The site on this Cupin 2 conserved barrel domain-containing protein from Aquimarina posed a mixed chemical problem. Aromatic and aliphatic side chains offered nonpolar surface, but they lay among charged residues and loop backbone that needed hydrogen-bond partners. The binder, an antibody Fv, had to cover the first kind of surface without leaving the second unsatisfied.

Target sequence: MITREINPAGSFKNWDNAKIQELQNSKKSNRVGDILLFEDDRIKVWSILLKPGDQLPFHKHTKNYTWICLTQGVAISHYENGRIVEIKYQKGDVSYYDHDTKGDFVHDLKNTGDLLLKFNTVEYK

Starting Fv: VH: EVTLKESGPALVKPTQTLTLTCTFSGFSLLSIEVAVGWIRQPPGKALEWLANIFNEDQKAYNPSLKNRLTISKDTSKNQVVLTMTNMDPVDTATYYCARIYGLRIDVWGQGTMVTVSS VL: DIQMTQSPSSLSASVGDRVTITCLASEDVKIFLAWYQQKPGKAPKLLIYATDKLQSGVPSRFSGSGSGTDYTLTISSLQPEDFATYYCQQFYSTSSTFGGGTKVEIK

Co-folded model of the target and the binder:
């Protein structure tokens, strides 16, 4: 997984107006995936499927989670503080987010490539 | 509870370097969503933004002062340090540190008065 | 650098008056504007962020509006505790500049 910064935190100069309106109007849901695959007392497992051009809208992460990429592709993510990153995924990429240390954050994810993007997210209770 | 407190000298002579420390609690600069900023206010005058530092080592400075300012952090001590070189009597002001969250300053320190005189 | 021009620089008003303060940005700040209240000897206090979003604990008589370069803070019915100086700040760019302030005084 390779990331490239397109816009620094603290600036909205490279945001388009439609995306600014999306952020302003967002409910910032804790729904971090499309389909709930599994849930018990310890975890939730979500599935995310993004066709080219699809996006996961702005959502708020409030828990520790592991994120598993099941395909390869390219996405862009906007953060509530203005940061924009481009992400190049490879099949089998895995990331852990330590919410206990890093706290809440709000972002979106848009598939900007030509390939289907599929992820599973393990959210820890 | 989120708090910030400024510390440093109350009196500085012209040409000297000012070093101010912001000690905060209730949050960490490891957090993606927060930054710490410095703002000053000369007596009876408007607020003037000086510098911000984000959770990565990203920094921003007031362009009119950038050659005189350095901002740094010590995440293990929950501290942010501002250094301002070549102080002049016009730099006499109350200096505030503040938490930036969600593109707003949501918590301010109480401020520390710095007088620059011979 | 984005310059923020507040007007008026000061005003006198009576309790119960509707007060309007404006902030003009030198370029489009795309709704990323906050308003602060400052009383003498105190640190500023956040009132409004993102143009029109009221900070928790702030009375509903405070409201914000605007777009592009023109932004307004309104106090619908001025109270004794509202005599203070008010500042706008933009967060559109990394250089988060403030306006020059508007002092609201008792008439």

Every structure and binding verdict here came from computation, not measurement. Numbering is sequential along each chain and follows no antibody scheme.

In the starting model, heavy-chain CDR-H1 lay against target Y97 and F105, and CDR-H2 against target A9 and G10. Heavy-chain L103 joined light-chain F32 and Y92 around target F12, while CDR-L1 and CDR-L2 met the target helix bearing I20 and Q24. This design served as the first lead.

## Mutant 1

Heavy-chain S31→G, F54→Y and Q58→K and light-chain K30→Y were built into the starting design, giving a weaker predicted binder. Light-chain Y30 still touched target I20 but lacked the lysine's hydrogen bond to target N17. Heavy-chain K58 traded a hydrogen bond to the target A9 backbone for a salt bridge with target E5. Heavy-chain G31 lost the bond to the target K102 backbone, while heavy-chain Y54 packed as before. The lost hydrogen bonds could have mattered, but none was tested separately here.

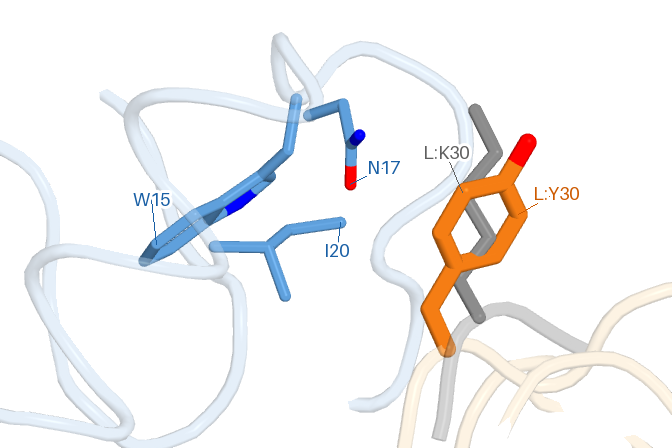
Light-chain K30→Y near target W15, N17 and I20, with the old side chain gray, the new one orange and target residues blue. Here and below, any dashes link polar atoms that lie close in one sampled model; the description keeps to bonds found in a majority of the models.

## Mutant 2

Scoring placed heavy-chain S31→G alone above the current lead in predicted binding. Serine at this CDR-H1 position had hydrogen-bonded to the target K102 backbone, whereas glycine only grazed that residue, so the contacts did not explain the gain. Glycine's backbone freedom may have relaxed the loop. The substitution was carried forward, and the setback in mutant 1 now pointed to its three companions.

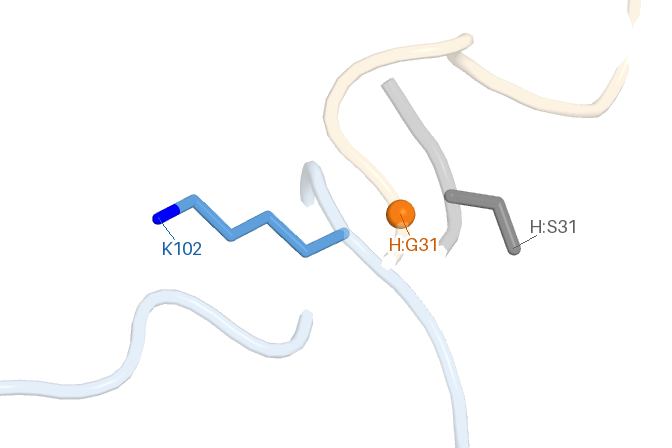
Heavy-chain S31→G beside target K102.

## Mutant 3

Heavy-chain E33→D seemed not to matter for predicted binding. The shorter acid in CDR-H1 lost a hydrogen bond to the target N81 backbone but kept one to the target V106 backbone, along with its packing against target F105. Both acids sat close to the like charge of target E80. The lost bond appeared dispensable, and the current lead stood.

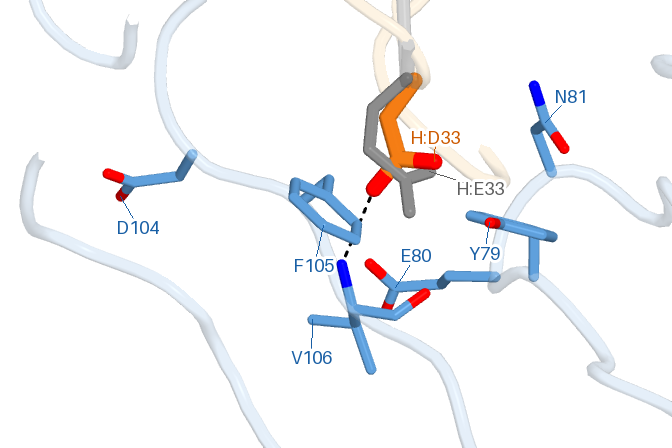
Heavy-chain E33→D among target E80, N81, F105 and V106.

## Mutant 4

Together, heavy-chain I32→M, F54→L and Y101→F and light-chain S93→R lowered predicted affinity sharply. Heavy-chain M32 preserved the isoleucine's contacts, but heavy-chain L54 scarcely reached target A9, where the ring had covered both A9 and G10. Light-chain R93 brought positive charge near target K13, and heavy-chain F101 lost a marginal contact with target D104. Lost ring packing and charge repulsion were plausible causes.

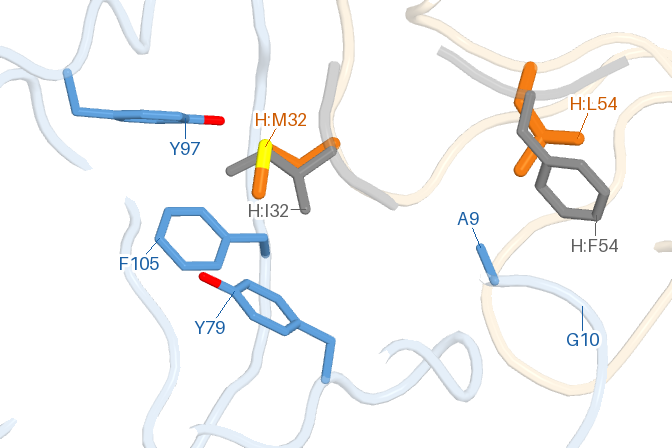
Heavy-chain I32→M and F54→L with target A9, G10, Y79, Y97 and F105.

## Mutant 5

The form with heavy-chain I32→V and light-chain K30→Y, F32→L and S93→T was predicted to grip less tightly than the current lead. Heavy-chain V32 and light-chain L32 retained their predecessors' partners, and light-chain T93 settled against target K13. However, the light chain lost hydrogen bonds from position 30 to target N17 and from A50 and D52 to target Q24. New packing apparently failed to repay those polar losses along the helix.

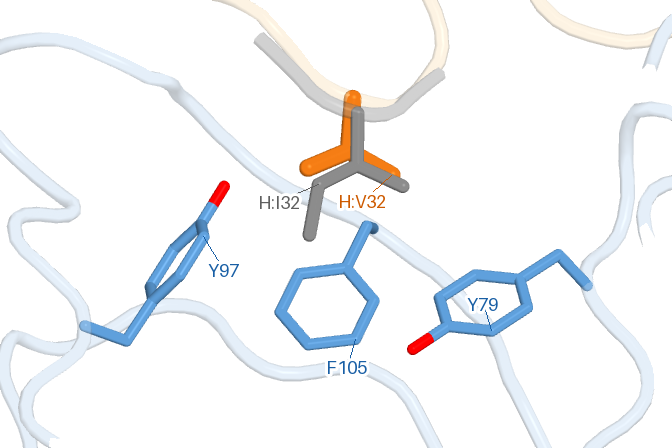
Heavy-chain I32→V against target Y79, Y97 and F105.

## Mutant 6

For heavy-chain F54→R and Y101→W with light-chain F32→W and Y92→K, the computed binding verdict was strongly unfavorable. Light-chain K92 in CDR-L3 kept its backbone hydrogen bond with target F12 but no longer packed against it. Light-chain W32 exchanged target I20 for L23, heavy-chain R54 lost target G10, and heavy-chain W101 found no stable partner. Replacing two contacting rings with flexible cations probably outweighed the contacts gained elsewhere.

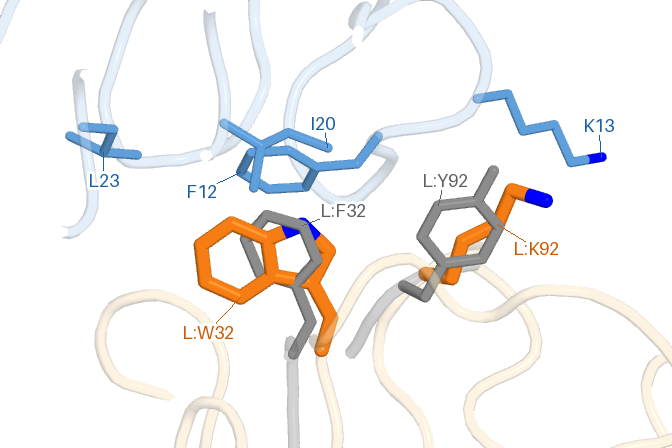
Light-chain Y92→K and F32→W with target F12, K13, I20 and L23.

## Mutant 7

Heavy-chain G31→R and Y101→R and light-chain A50→P and Y92→D, built onto the current lead, made a far weaker predicted binder. Light-chain D92 lost both packing and backbone bonding with target F12. Light-chain P50, which has no amide hydrogen, lacked the alanine's backbone bond to target Q24. Although heavy-chain R31 gained packing against target K102, the pose shifted and heavy-chain I32 left target Y79 and Y97, suggesting that the disruption had spread.

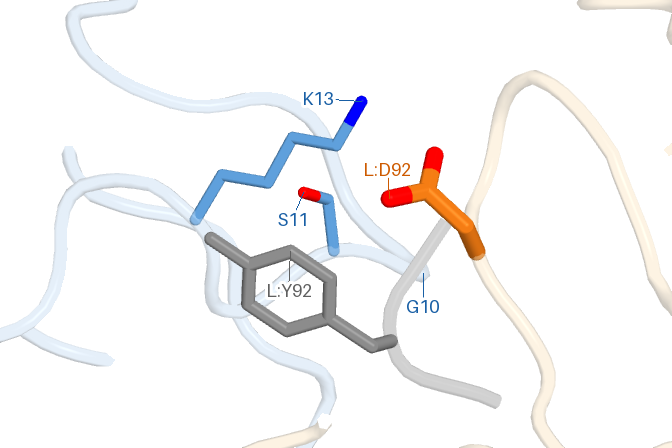
Light-chain Y92→D near target G10, S11 and K13, with the old binder laid onto the new pose.

## Mutant 8

Heavy-chain S28→R, E56→D and L103→G with light-chain Y92→K scored below the current lead in predicted binding. Target F12 lost packing from heavy-chain 103 and light-chain 92, though light-chain F91 came into contact. Heavy-chain D56 gave up the glutamate's salt bridge with target R83 and sat near the like charge of target E5. Thinner nonpolar cover and poorer electrostatics could both have contributed.

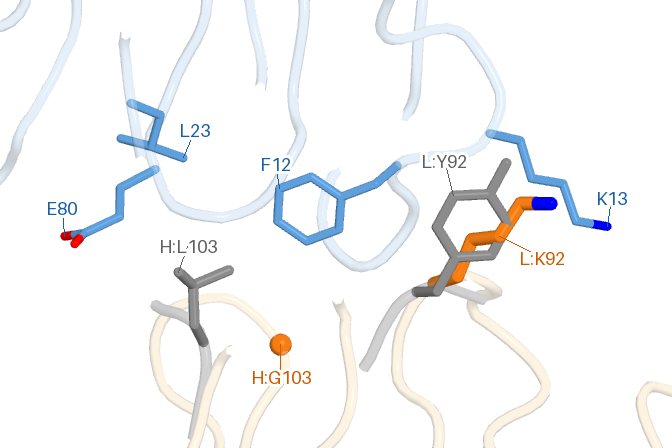
Light-chain Y92→K and heavy-chain L103→G with target F12, K13, L23 and E80.

## Mutant 9

Heavy-chain E33→D and F54→Y with light-chain I31→F and T94→S seemed to help predicted binding. Light-chain F31 lay against target Q24, whereas isoleucine had touched target I20. Light-chain S94 shed the threonine's packing but held its backbone bond with target G10, and heavy-chain Y54 still covered target A9 and G10. Since heavy-chain E33→D had been neutral alone, the gain probably involved the others, perhaps the new ring on the helix. All four entered the current lead.

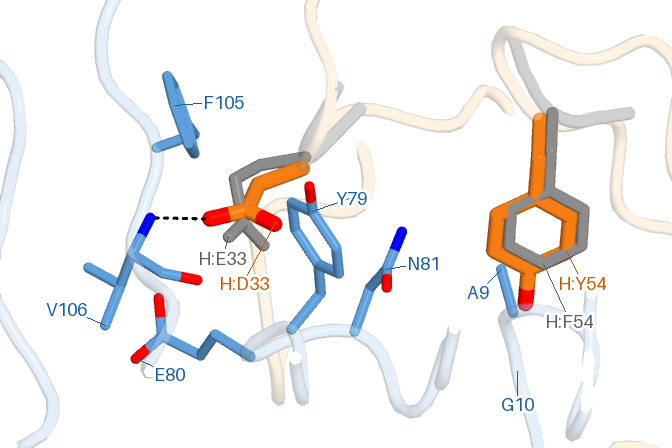
Heavy-chain E33→D and F54→Y with target A9, G10, E80, F105 and V106.

## Mutant 10

The effect of heavy-chain Y54→I, E56→M and Q58→R with light-chain D52→G was a large drop in predicted affinity. Heavy-chain I54 reached target A9 but not G10, while heavy-chain M56 and light-chain G52 lost faint contacts. Light-chain K53 also ended up near the positive target K28. A new salt bridge from heavy-chain R58 to target E5 did not rescue the mutant, again suggesting that the small residues of this target loop suited a flat ring.

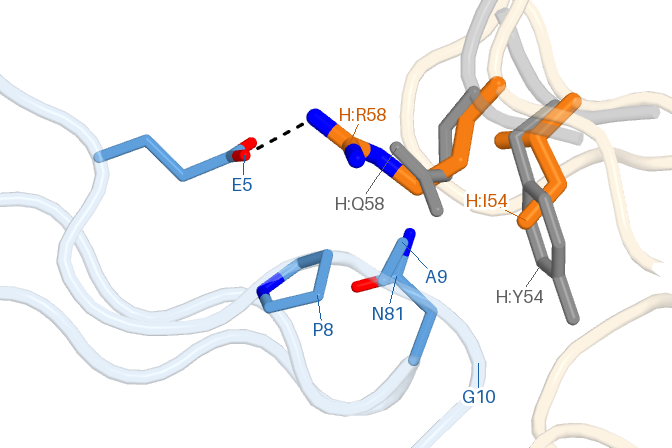
Heavy-chain Y54→I and Q58→R with target E5, P8, A9 and G10.

## Mutant 11

The form carrying heavy-chain I32→P, V34→M, Y101→F and L103→I was modelled to grip more tightly. Heavy-chain P32 kept the contacts with target Y79, Y97 and F105 and the backbone bond to target N81, possibly while stiffening CDR-H1. In CDR-H3, heavy-chain F101 packed against target D104, which tyrosine had only brushed, and heavy-chain I103 stayed on target F12. Heavy-chain M34 made only glancing contacts. No single substitution could be credited, and all four were carried forward.

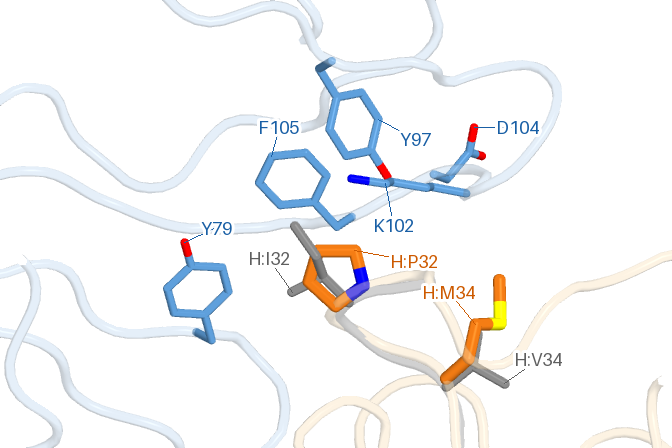
Heavy-chain I32→P and V34→M with target Y79, Y97, K102, D104 and F105.

## Mutant 12

For heavy-chain E56→T, the computed binding verdict was neutral. Threonine in CDR-H2 still rested against target R83 but could not form the glutamate's salt bridge. That ion pair apparently added little, perhaps because desolvating the charges offset their attraction. The current lead kept glutamate.

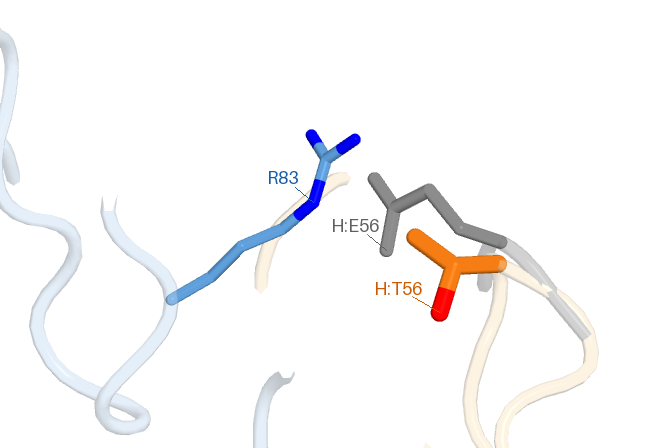
Heavy-chain E56→T beside target R83.

## Mutant 13

Building heavy-chain P32→Y and Y54→V and light-chain F32→N and Y92→H into the current lead gave a much weaker predicted binder. The complex could not be modelled reliably, so the new contacts were unknown. The replaced residues had covered the target's aromatic cluster, its A9–G10 loop and its F12, so several anchors were probably disturbed at once.

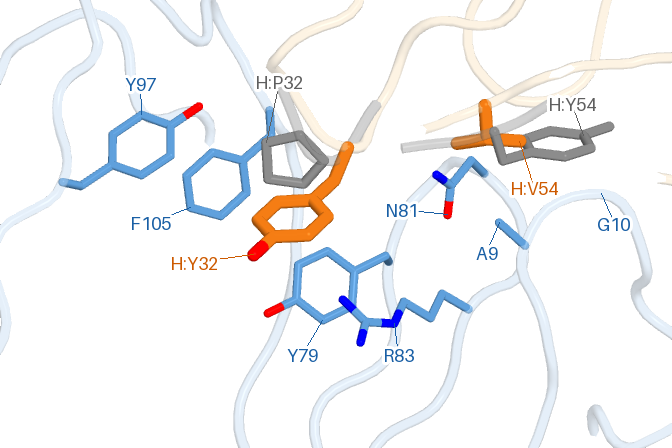
Heavy-chain P32→Y and Y54→V with target A9, G10, Y79, Y97 and F105.

## Mutant 14

Scoring put heavy-chain F101→D and G102→P with light-chain F32→H and S94→G below the current lead in predicted binding. Light-chain H32 kept target F12 but lost target I20 and L23, consistent with a smaller, more polar ring. Heavy-chain D101 lost contact with target D104, possibly through repulsion. Heavy-chain P102 gained packing against target E80 and N81, and light-chain G94 retained its backbone bond, but these did not suffice.

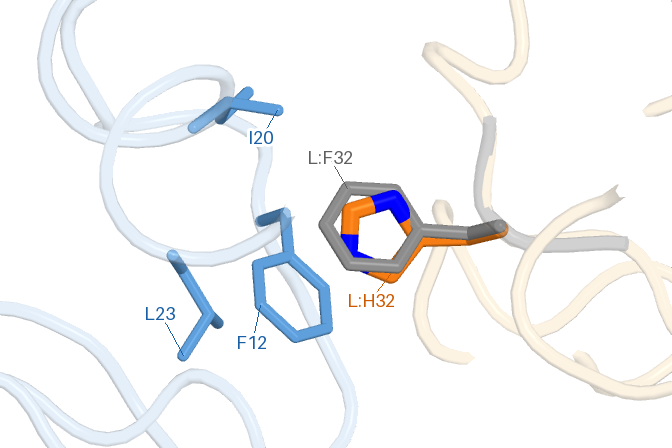
Light-chain F32→H with target F12, I20 and L23.

## Mutant 15

Light-chain K30→W, K53→L, Y92→L and S93→Y seemed to hurt predicted binding badly. Light-chain W30 lost the hydrogen bond to target N17 and gained a backbone bond to target Q24, while light-chain positions 50 and 53 both lost their bonds to that glutamine. Light-chain L92 kept only its backbone bond with target F12, and light-chain Y93 took over packing against target K13. Extra hydrophobic bulk appeared a poor replacement for specifically placed contacts.

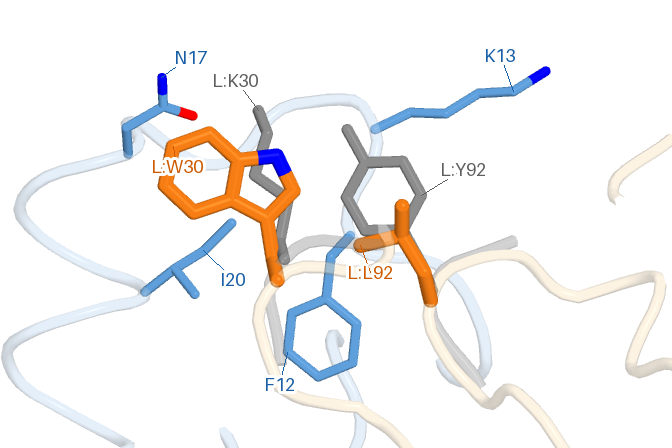
Light-chain K30→W and Y92→L with target F12, K13, N17 and I20.

## Mutant 16

On heavy-chain D33→Y and E56→R with light-chain D52→G and Y92→N, the computed binding verdict was heavily unfavorable. No trustworthy pose emerged, leaving only the old contacts to reason from. Heavy-chain Y33 may have crowded target F105 and V106, heavy-chain R56 may have repelled target R83, and light-chain N92 had no ring to offer target F12.

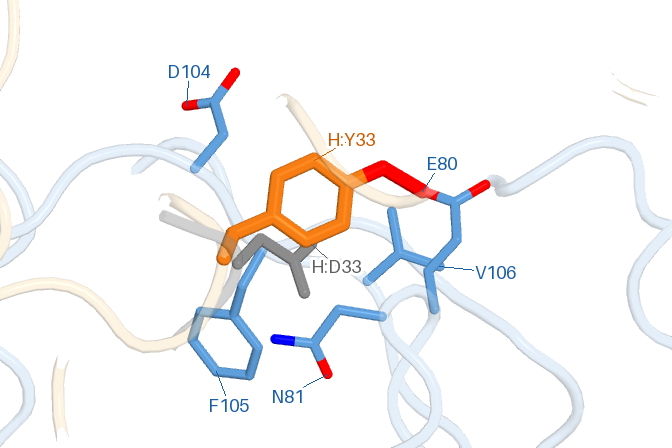
Heavy-chain D33→Y with target E80, N81, D104, F105 and V106.

## What the predictions favored

Mutant 11 was the best design overall, with a confidently modelled interface and far better predicted binding than the start. It carried heavy-chain S31→G, I32→P, E33→D, V34→M, F54→Y, Y101→F and L103→I, plus light-chain I31→F and T94→S.

Final Fv: VH: EVTLKESGPALVKPTQTLTLTCTFSGFSLLGPDMAVGWIRQPPGKALEWLANIYNEDQKAYNPSLKNRLTISKDTSKNQVVLTMTNMDPVDTATYYCARIFGIRIDVWGQGTMVTVSS VL: DIQMTQSPSSLSASVGDRVTITCLASEDVKFFLAWYQQKPGKAPKLLIYATDKLQSGVPSRFSGSGSGTDYTLTISSLQPEDFATYYCQQFYSSSSTFGGGTKVEIK

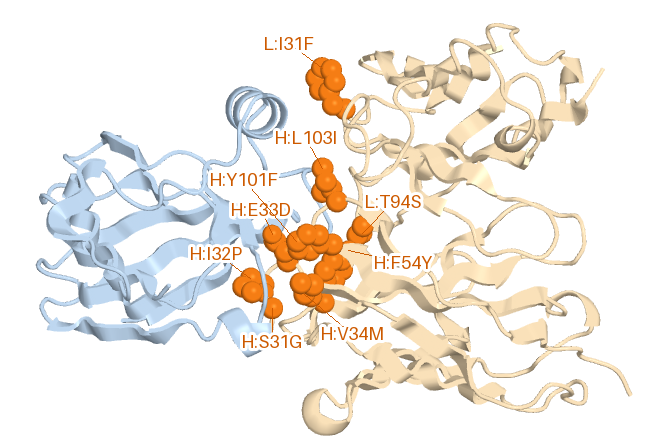
The final complex, with the target pale blue, the binder pale orange and side chains that differ from the start as orange spheres.

The predictions favored surrounding target F12 with light-chain F32 and Y92 and a branched aliphatic residue at heavy-chain 103. They also favored phenylalanine or tyrosine at heavy-chain 54, over target A9 and G10. Against target Y79, Y97 and F105, they favored a compact nonpolar residue at heavy-chain 32, flanked by glycine at 31 and either acid at 33. Along the target helix, the best design combined light-chain F31 with hydrogen bonds from light-chain K30, A50 and K53. Only the glycine was isolated as a gain, so the other preferences were inferences, mostly from grouped substitutions.

The models argued against removing the ring at heavy-chain 54, replacing light-chain K30, F32 or Y92, or adding like charges near the target's own. Salt bridges appeared to offer little, since new ones to target E5 rescued no mutant and the one to target R83 could be lost without a predicted cost.